The target is a Sel1 repeat family protein from Persicobacter, possibly a single domain of it: MALQWNVYALKDQQATISKAQQAFVQQQYEDCLQLSQQALSEGDNDEAQLLEGLSYWYLGKKKSAEKSLKKAEKMGNLKACQILKSWKQ
The starting binder is a nanobody, numbered sequentially along its chain: QVQLQESGGGLVQAGGSLRLSCAASGTDGEIVRMGWYRQAPGKEREFVATIIFYDITFYADSVKGRFTISRDNAKNTVYLQMNSLKPEDTAVYYCAVLLKSGGLKDYWGQGTQVTVSS

Computed backbone of the complex, before any changes:
């Protein structure tokens, strides 16, 4: 039960992350935000954390974007690291 | 009035390369995203690549490793370097630019034809 549940939960999270990225590339930032947060409720993931941060930024929520991007950077996300480094000029 | 001028399409043999360009003019706001989409006959338009602030890029899985998006901020121009072209890449390629000027607004080019022959 627990091992099989974990396998299904991981597959569900990856499917949700894929939908979040599809929403992002389609410029559907509210959808991307909701899907990213759903994925994060299923466990830590640096891609989902990046997408949450980017979605907040395009929605005009700069403080929330920075918080999310810092979490993504801590998880080792290279794109988040690059963004945060550039914000310092 | 924002205008997008696409160029660089054409006919090329499979395995060949093309470079698309899209110059934005008349912008009254910050360009916060530029990208490329494509549409083959009888198919829906699909995402190809986008570049956002600080040159962060995203690619469709079908083009990763073969296509490279880049931009020249001084010229408000986005490029798509297309290598190892396949017949399946045949489509009209559209440039898209997202401006932030109080709200977000999309602008689209007229499209440029890319034809890849066997």
């Amino acid at each position: 039960m627990a091992l099989q549940w974990n396998v299904y939960a991981l597959k569900d999270q990856q499917a949700t992350i894929s939908k979040a990225q599809q929403a992002f590339v389609q410029q559907q930032y509210e959808d991307c935000l909701q899907l990213s947060q759903q994925a994060l409720s299923e466990g830590d993931n640096d891609e989902a954390q990046l997408l949450e941060g980017l979605s907040y930024w395009y929605l005009g929520k700069k403080k929330s974007a920075e918080k999310s991007l810092k979490k993504a950077e801590k998880m080792g996300n290279l794109k988040a690291c690059q963004i945060l480094k550039s914000w310092k000029q | 009035q924002v205008q997008l001028q696409e160029s660089g399409g054409g006919l090329v043999q499979a395995g060949g390369s093309l470079r698309l360009s899209c110059a934005a003019s008349g912008t009254d706001g910050e360009i916060v995203r530029m990208g490329w989409y494509r549409q083959a006959p009888g198919k829906e338009r699909e995402f190809v690549a986008t570049i956002i602030f600080y040159d962060i890029t995203f690619y469709a899985d079908s083009v990763k490793g073969r296509f490279t998006i880049s931009r020249d901020n001084a010229k408000n121009t986005v490029y798509l370097q297309m290598n190892s072209l396949k017949p399946e890449d045949t489509a009209v390629y559209y440039c898209a630019v997202l401006l932030k000027s109080g709200g977000l607004k999309d602008y689209w080019g007229q499209g440029t034809q890319v034809t890849v022959s066997s």
Every gain, loss and neutral result described here is a computational estimate, and so are the structures; none has been measured.

## Round 1: positions 54, 56 and 104

What happens when Tyr54 to Phe, Ile56 to Leu and Leu104 to Gln arrive together? In the starting nanobody, Tyr54 and Ile56 sit in CDR2. The backbone of Tyr54 hydrogen-bonds to the target's Gln82, while its side chain lies against Ile83, Ser86 and Trp87. Ile56 covers Lys79, Gln82 and Ile83. Leu104, in CDR3, rests on the target's Tyr29.

The modelled interface deteriorates, so the starting design remains the current lead. The triple mutant has no reliably predicted placement on the target, which leaves no new contacts to read. One plausible contributor is Gln104, which puts a polar group where a greasy one met an aromatic ring, but the three mutations cannot be separated.

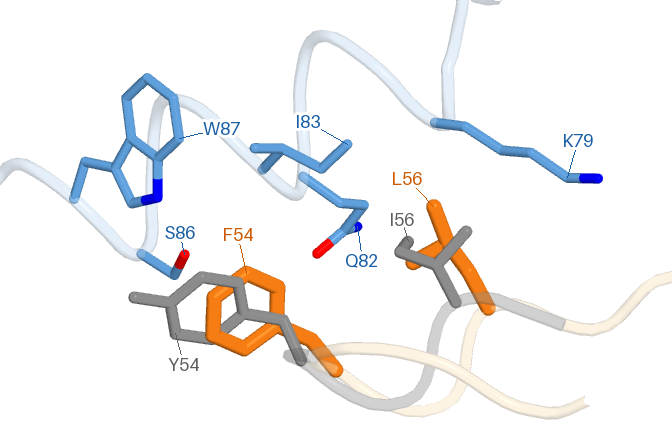
Close-up of Tyr54 to Phe and Ile56 to Leu, old side chains in gray and new ones in orange, with the target's Lys79, Gln82, Ile83, Ser86 and Trp87 in blue. The close-ups each come from a single predicted structure, whose polar contacts are dashed; some don't hold up in repeat predictions, and the text doesn't count them.

## Round 2: positions 32, 33 and 100

Can CDR1 become greasier? This round combines Val32 to Ile and Arg33 to Ile with Lys100 to Val in CDR3. Val32 nestles against the target's Trp57 and Tyr58, and its backbone hydrogen-bonds to Tyr58. The side chain of Arg33 hydrogen-bonds to the backbone of Phe24 and Val25 and to Tyr29, and it also lies along Val25 and Gln27. Lys100 only grazes Trp57.

The modelled interface deteriorates sharply, and the current lead stays unchanged. The model gives no trustworthy pose for this variant. Isoleucine cannot form the side-chain hydrogen bonds that arginine makes, so the change at 33 is a likely suspect, though the other two mutations may share the blame.

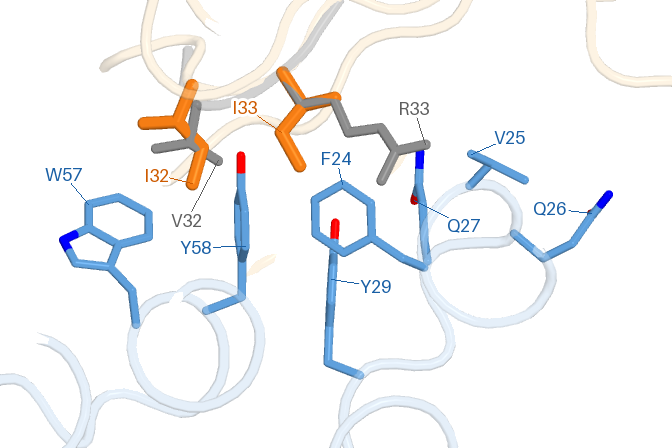
Close-up of Val32 to Ile and Arg33 to Ile, the variant laid onto the earlier design's pose, with the target's Phe24, Val25, Gln26, Gln27, Tyr29, Trp57 and Tyr58.

## Round 3: position 53

How much can one added hydroxyl matter? Phe53 to Tyr is the only mutation here. Phe53 sits in CDR2 and touches the target's Leu54, Trp57, Tyr58 and Ile83, a largely greasy surface.

It seems to matter a great deal: the modelled interface deteriorates by a large margin, and the current lead keeps Phe53. No dependable placement emerges for the tyrosine version. The two side chains differ only by the hydroxyl, so a polar group facing these mostly nonpolar neighbors is the probable problem.

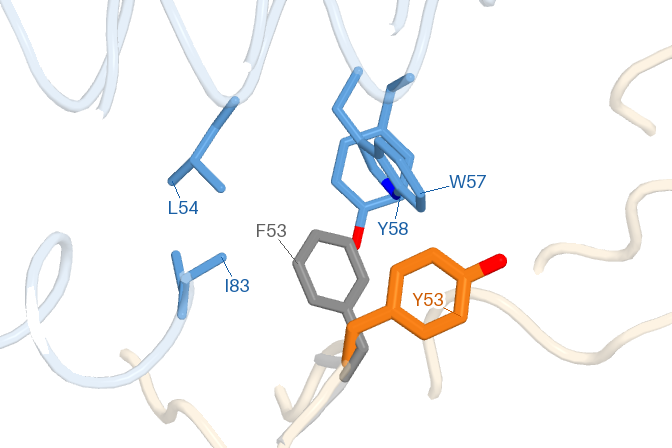
Close-up of Phe53 to Tyr beside the target's Leu54, Trp57, Tyr58 and Ile83.

## Round 4: position 32, to tyrosine

Val32 is small, and its target neighbors, Trp57 and Tyr58, are both aromatic. Would an aromatic partner suit them better? The mutation is Val32 to Tyr, made alone in the current lead, where the valine touches both rings and its backbone hydrogen-bonds to Tyr58.

The modelled interface deteriorates severely, and Val32 stays. The prediction offers no firm position for the new binder, so the fate of the old contacts is unknown. Tyrosine is much larger than valine, and this spot may simply lack the room.

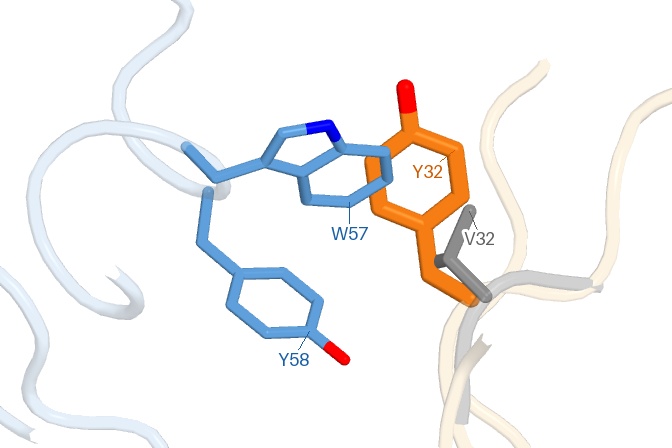
Close-up of Val32 to Tyr, the variant laid onto the earlier design's pose, with the target's Trp57 and Tyr58.

## Round 5: position 32, to lysine

What if the same residue becomes long and charged instead? Val32 to Lys is again a single mutation in the current lead, replacing the small nonpolar side chain that sits against the target's Trp57 and Tyr58.

Once more the modelled interface deteriorates greatly, and the current lead is untouched. The model cannot place this variant with confidence either. Lysine brings both extra length and a positive charge to a spot that valine fills with neither, and either could explain the loss.

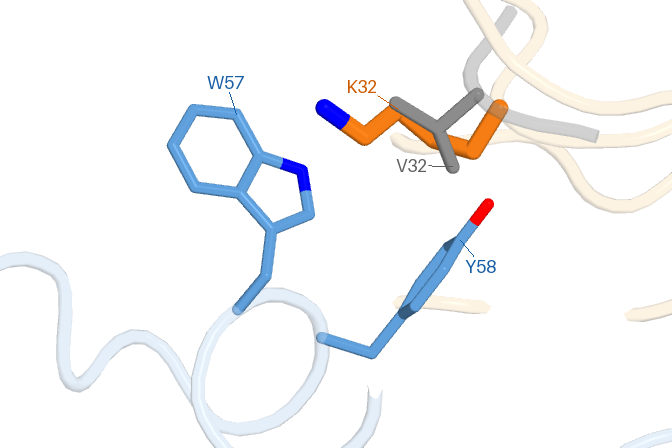
Close-up of Val32 to Lys near the target's Trp57 and Tyr58.

## Round 6: position 56

Does trimming a single carbon from a buried-looking contact help or hurt? The mutation is Ile56 to Val. In the current lead, this CDR2 isoleucine lies over the target's Lys79, Gln82 and Ile83.

The modelled interface improves, and Val56 is carried forward in a new current lead. Valine touches the same three target residues. Next door, however, Tyr54 loses its backbone hydrogen bond to Gln82 and its contact with Trp87. The contact list therefore doesn't account for the gain; perhaps the smaller nonpolar side chain simply fits more comfortably.

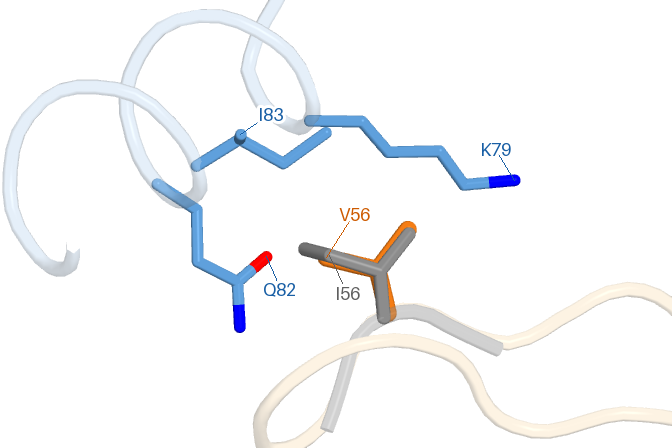
Close-up of Ile56 to Val against the target's Lys79, Gln82 and Ile83.

## Round 7: positions 32, 53 and 104

Can three nonpolar residues be exchanged for other nonpolar ones? The mutations are Val32 to Ile, Phe53 to Leu and Leu104 to Met. In the current lead, Val32 keeps its contacts with the target's Trp57 and Tyr58. Phe53 now touches Leu54, Trp57, Ile83 and Trp87, and Leu104 leans on Tyr58.

The modelled interface deteriorates markedly, so all three mutations are dropped. The combined variant gets no convincing pose. All the replacements are greasy, which suggests that polarity is not the issue and that size or shape may be. Which position matters most remains open.

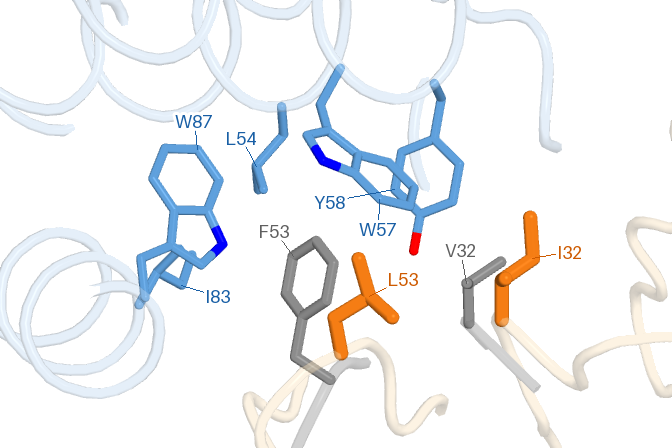
Close-up of Val32 to Ile and Phe53 to Leu, with the target's Leu54, Trp57, Tyr58, Ile83 and Trp87.

## Round 8: position 33

What is Arg33 worth by itself? Arg33 to Ala removes nearly the whole side chain. In the current lead, that side chain hydrogen-bonds to the backbone of the target's Phe24 and Val25 and to Tyr29, and it lies against Val25 and Gln27.

A lot, by this estimate: the modelled interface deteriorates heavily, and Arg33 remains. Ala33 merely brushes the target's Tyr58, and Val56 also loses its contact with Gln82. With no polar group to offer, alanine cannot replace the arginine's hydrogen bonds, which is the likeliest reason for the drop.

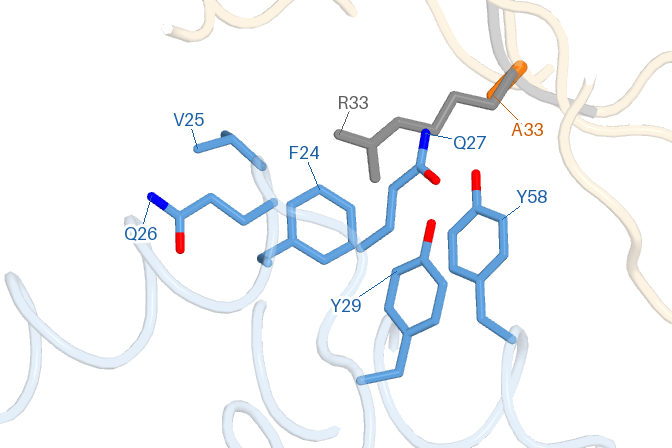
Close-up of Arg33 to Ala, with the target's Phe24, Val25, Gln26, Gln27, Tyr29 and Tyr58.

## Round 9: position 58

Is it enough for residue 58 to be greasy, or does it need a ring? Phe58 to Leu tests this at the end of CDR2, where the phenylalanine sits against the target's Phe24 and Leu54.

The modelled interface deteriorates by a wide margin, and the current lead retains Phe58. The leucine variant has no believable predicted placement. Leucine is nonpolar too, but smaller and without an aromatic ring, so the lost bulk or aromaticity probably matters here.

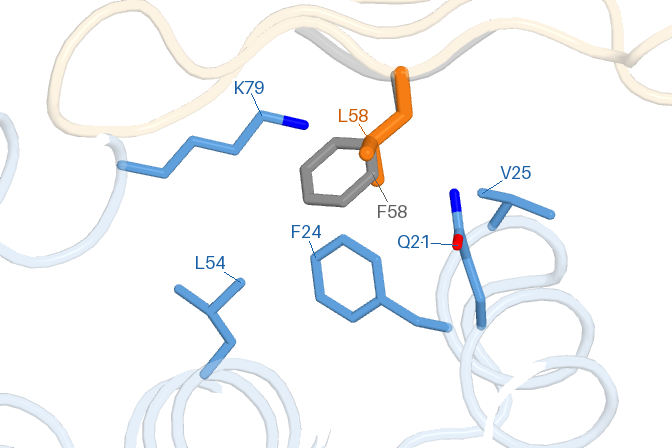
Close-up of Phe58 to Leu, the variant laid onto the earlier design's pose, with the target's Gln21, Phe24, Val25, Leu54 and Lys79.

## Round 10: positions 32, 54 and 104

How do Val32 to Ile, Tyr54 to Asn and Leu104 to Lys fare as a set? In the current lead, Val32 touches the target's Trp57 and Tyr58 and hydrogen-bonds to Tyr58 through its backbone. Tyr54 rests on Ser86, and Leu104 on Tyr58.

The modelled interface deteriorates, and the current lead stands. This time the contacts can be read. Ile32 keeps the backbone hydrogen bond and its touch on Tyr58 but no longer meets Trp57. Asn54 and Lys104 have no lasting contact with the target. Swapping greasy Leu104 for a charged residue may contribute, but the loss belongs to the set.

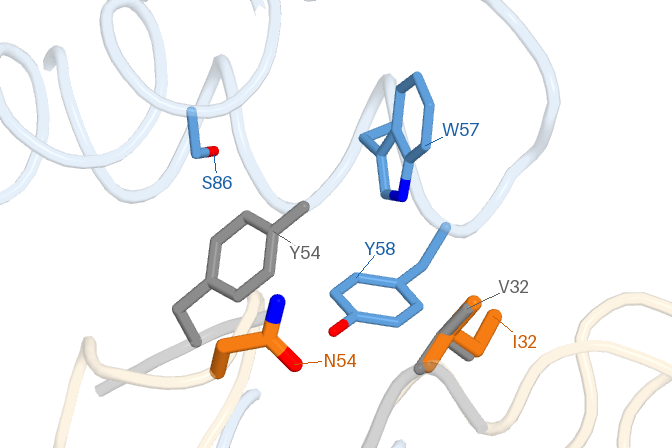
Close-up of Val32 to Ile and Tyr54 to Asn, with the target's Trp57, Tyr58 and Ser86.

## Round 11: positions 53, 98 and 100

What becomes of the interface if Phe53 to Pro, Leu98 to Gln and Lys100 to Arg are combined? In the current lead, Phe53 spreads over the target's Leu54, Trp57, Ile83 and Trp87. In CDR3, Leu98 touches Tyr58 and Lys100 lies against Trp57.

The modelled interface improves, and all three mutations enter the new current lead. Pro53 keeps only Trp57. Gln98 hydrogen-bonds to Gln27 and Tyr29 and also rests on Tyr29, while the side chain of Arg100 hydrogen-bonds to the backbone of Trp57 and Tyr58. Tyr54 regains its backbone hydrogen bond to Gln82 and touches Ile83 again. New polar contacts may outweigh the lost greasy ones, but no single mutation can claim the gain.

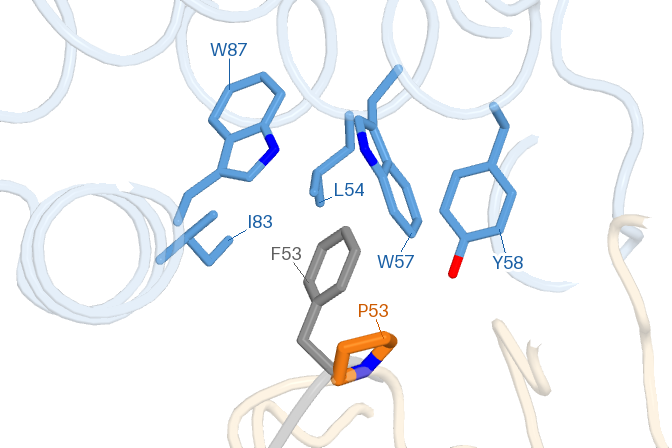
Close-up of Phe53 to Pro, with the target's Leu54, Trp57, Tyr58, Ile83 and Trp87.

## Round 12: positions 32, 56 and 57

Can the stretch around CDR2 take Val56 to Thr and Thr57 to Leu, alongside Val32 to Phe in CDR1? Val32 still sits against the target's Trp57 and Tyr58, with its backbone bonded to Tyr58. Val56 covers Lys79, Gln82 and Ile83, and the backbone of Thr57 hydrogen-bonds to Lys79.

The modelled interface deteriorates drastically, and none of the three is kept. The model finds no secure pose. Phenylalanine is far bulkier than valine, and threonine is more polar, so either could do harm; this combination cannot say which does.

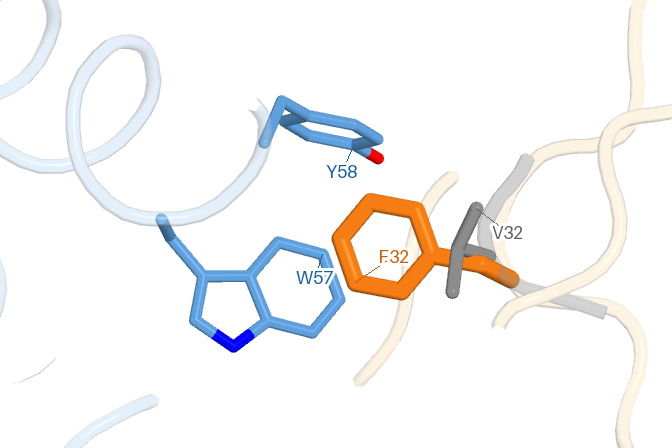
Close-up of Val32 to Phe, the variant laid onto the earlier design's pose, with the target's Trp57 and Tyr58.

## Round 13: position 54, to phenylalanine

Does the hydroxyl of Tyr54 earn its place? Tyr54 to Phe now stands alone. In the current lead, the tyrosine's backbone hydrogen-bonds to the target's Gln82, and its side chain meets Ile83, Ser86 and Trp87.

The modelled interface holds level, and the current lead keeps Tyr54. Phe54 reproduces every one of those contacts, including the backbone hydrogen bond. The hydroxyl therefore seems to add little.

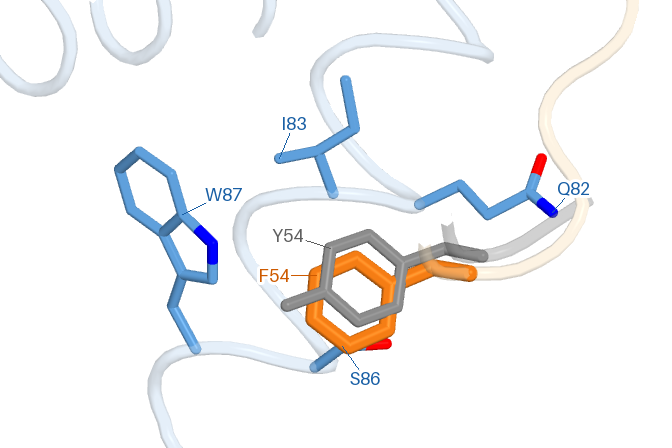
Close-up of Tyr54 to Phe, with the target's Gln82, Ile83, Ser86 and Trp87.

## Round 14: position 54, to glycine

Then what if the whole side chain goes? Tyr54 to Gly would give up the touches on the target's Ile83, Ser86 and Trp87, leaving only what the backbone can do.

The modelled interface improves, and Gly54 joins the new current lead. The backbone hydrogen bond to Gln82 survives, although the side-chain contacts are gone. Elsewhere, Arg33 now touches Tyr58 and Gln98 touches Gln27. Those additions may help, but the contacts don't fully explain why losing a large side chain pays off.

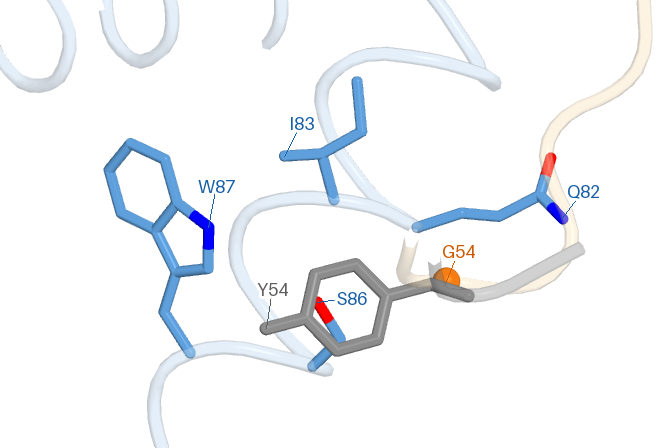
Close-up of Tyr54 to Gly, with the target's Gln82, Ile83, Ser86 and Trp87.

## Round 15: position 55

Would a second glycine beside the first change anything? The mutation is Asp55 to Gly, in the same CDR2 loop. Asp55 has only a glancing contact with the target's Gln82.

The modelled interface is essentially unchanged, and the current lead keeps Asp55. Gly55 grazes Gln82 just as the aspartate does, while Gln98 loses its touch on Gln27. A side chain with so little contact probably has little to lose, charge included.

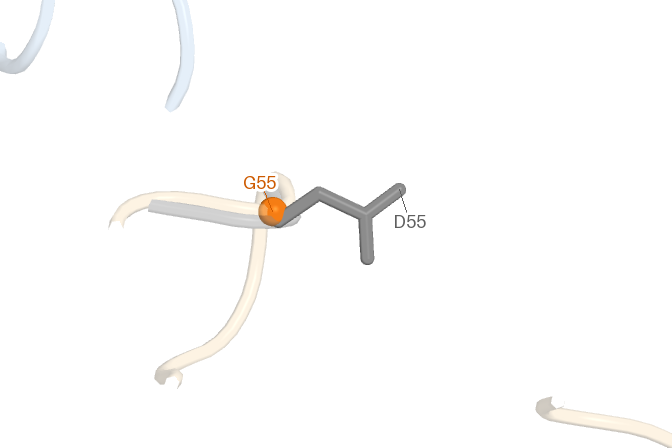
Close-up of Asp55 to Gly, with no target residue close enough to be drawn.

## Round 16: position 100

Is the arginine at position 100 needed? Arg100 to Leu replaces a charged side chain with a greasy one. In the current lead, Arg100 hydrogen-bonds to the backbone of the target's Trp57.

The modelled interface stays about the same, and Arg100 is retained. Leu100 makes no lasting contact with the target, and Pro53 comes away from Trp57, while Arg33 gains a touch on Phe24. The arginine's hydrogen bond, then, appears to contribute little overall, or its loss is offset elsewhere.

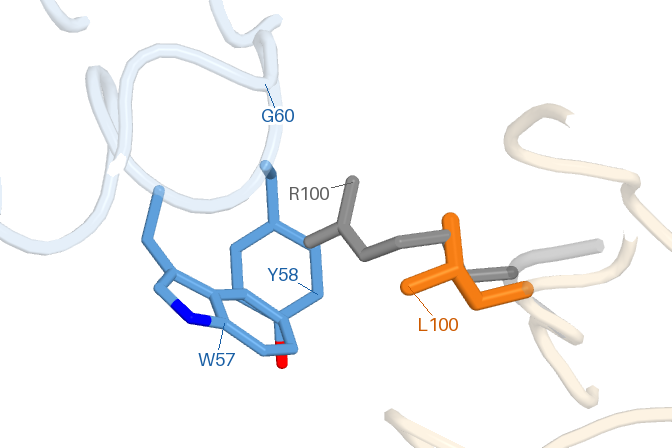
Close-up of Arg100 to Leu, with the target's Trp57, Tyr58 and Gly60.

## What this target wants from a binder

The best design overall is the lead from Round 14, carrying Pro53, Gly54, Val56, Gln98 and Arg100. Its predicted interface is far better than the starting one: QVQLQESGGGLVQAGGSLRLSCAASGTDGEIVRMGWYRQAPGKEREFVATIIPGDVTFYADSVKGRFTISRDNAKNTVYLQMNSLKPEDTAVYYCAVQLRSGGLKDYWGQGTQVTVSS

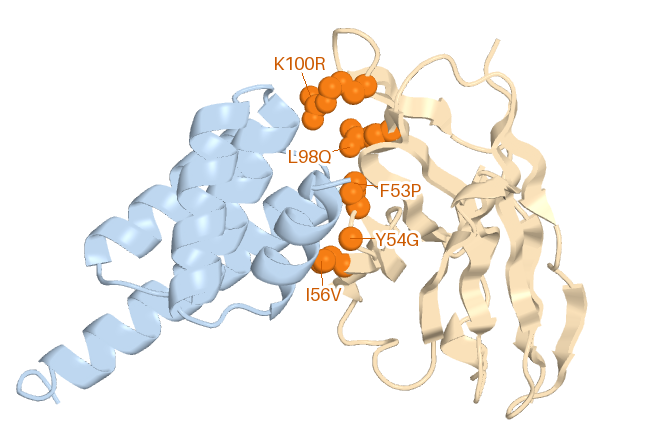
The whole final complex, with the target in pale blue, the binder in pale orange and the side chains that differ from the start as orange spheres.

The predictions favor a small nonpolar residue at 32, against the target's Trp57 and Tyr58. Tyrosine and lysine each fail there alone; isoleucine and phenylalanine appear only in losing combinations. Position 33 favors arginine, whose side chain bonds to Phe24, Val25 and Tyr29, and position 58 favors phenylalanine over leucine against Phe24 and Leu54.

In CDR2, valine suits position 56 better than isoleucine, over Lys79, Gln82 and Ile83. Position 54 does best as glycine, its backbone still bonded to Gln82. At 53, tyrosine is best avoided; proline is part of a winning trio, so its own share is unknown. The same doubt covers Gln98, which meets Gln27 and Tyr29. Arg100 looks replaceable, as does Asp55.

Leu104 touches Tyr29 and Tyr58 in the final model. Glutamine, methionine and lysine there all belong to losing sets, so keeping leucine is the cautious choice, not a proven need. Overall, the predictions favor compact, nonpolar contacts around Trp57 and Tyr58, a firm arginine anchor at 33, and no added bulk or charge at position 32.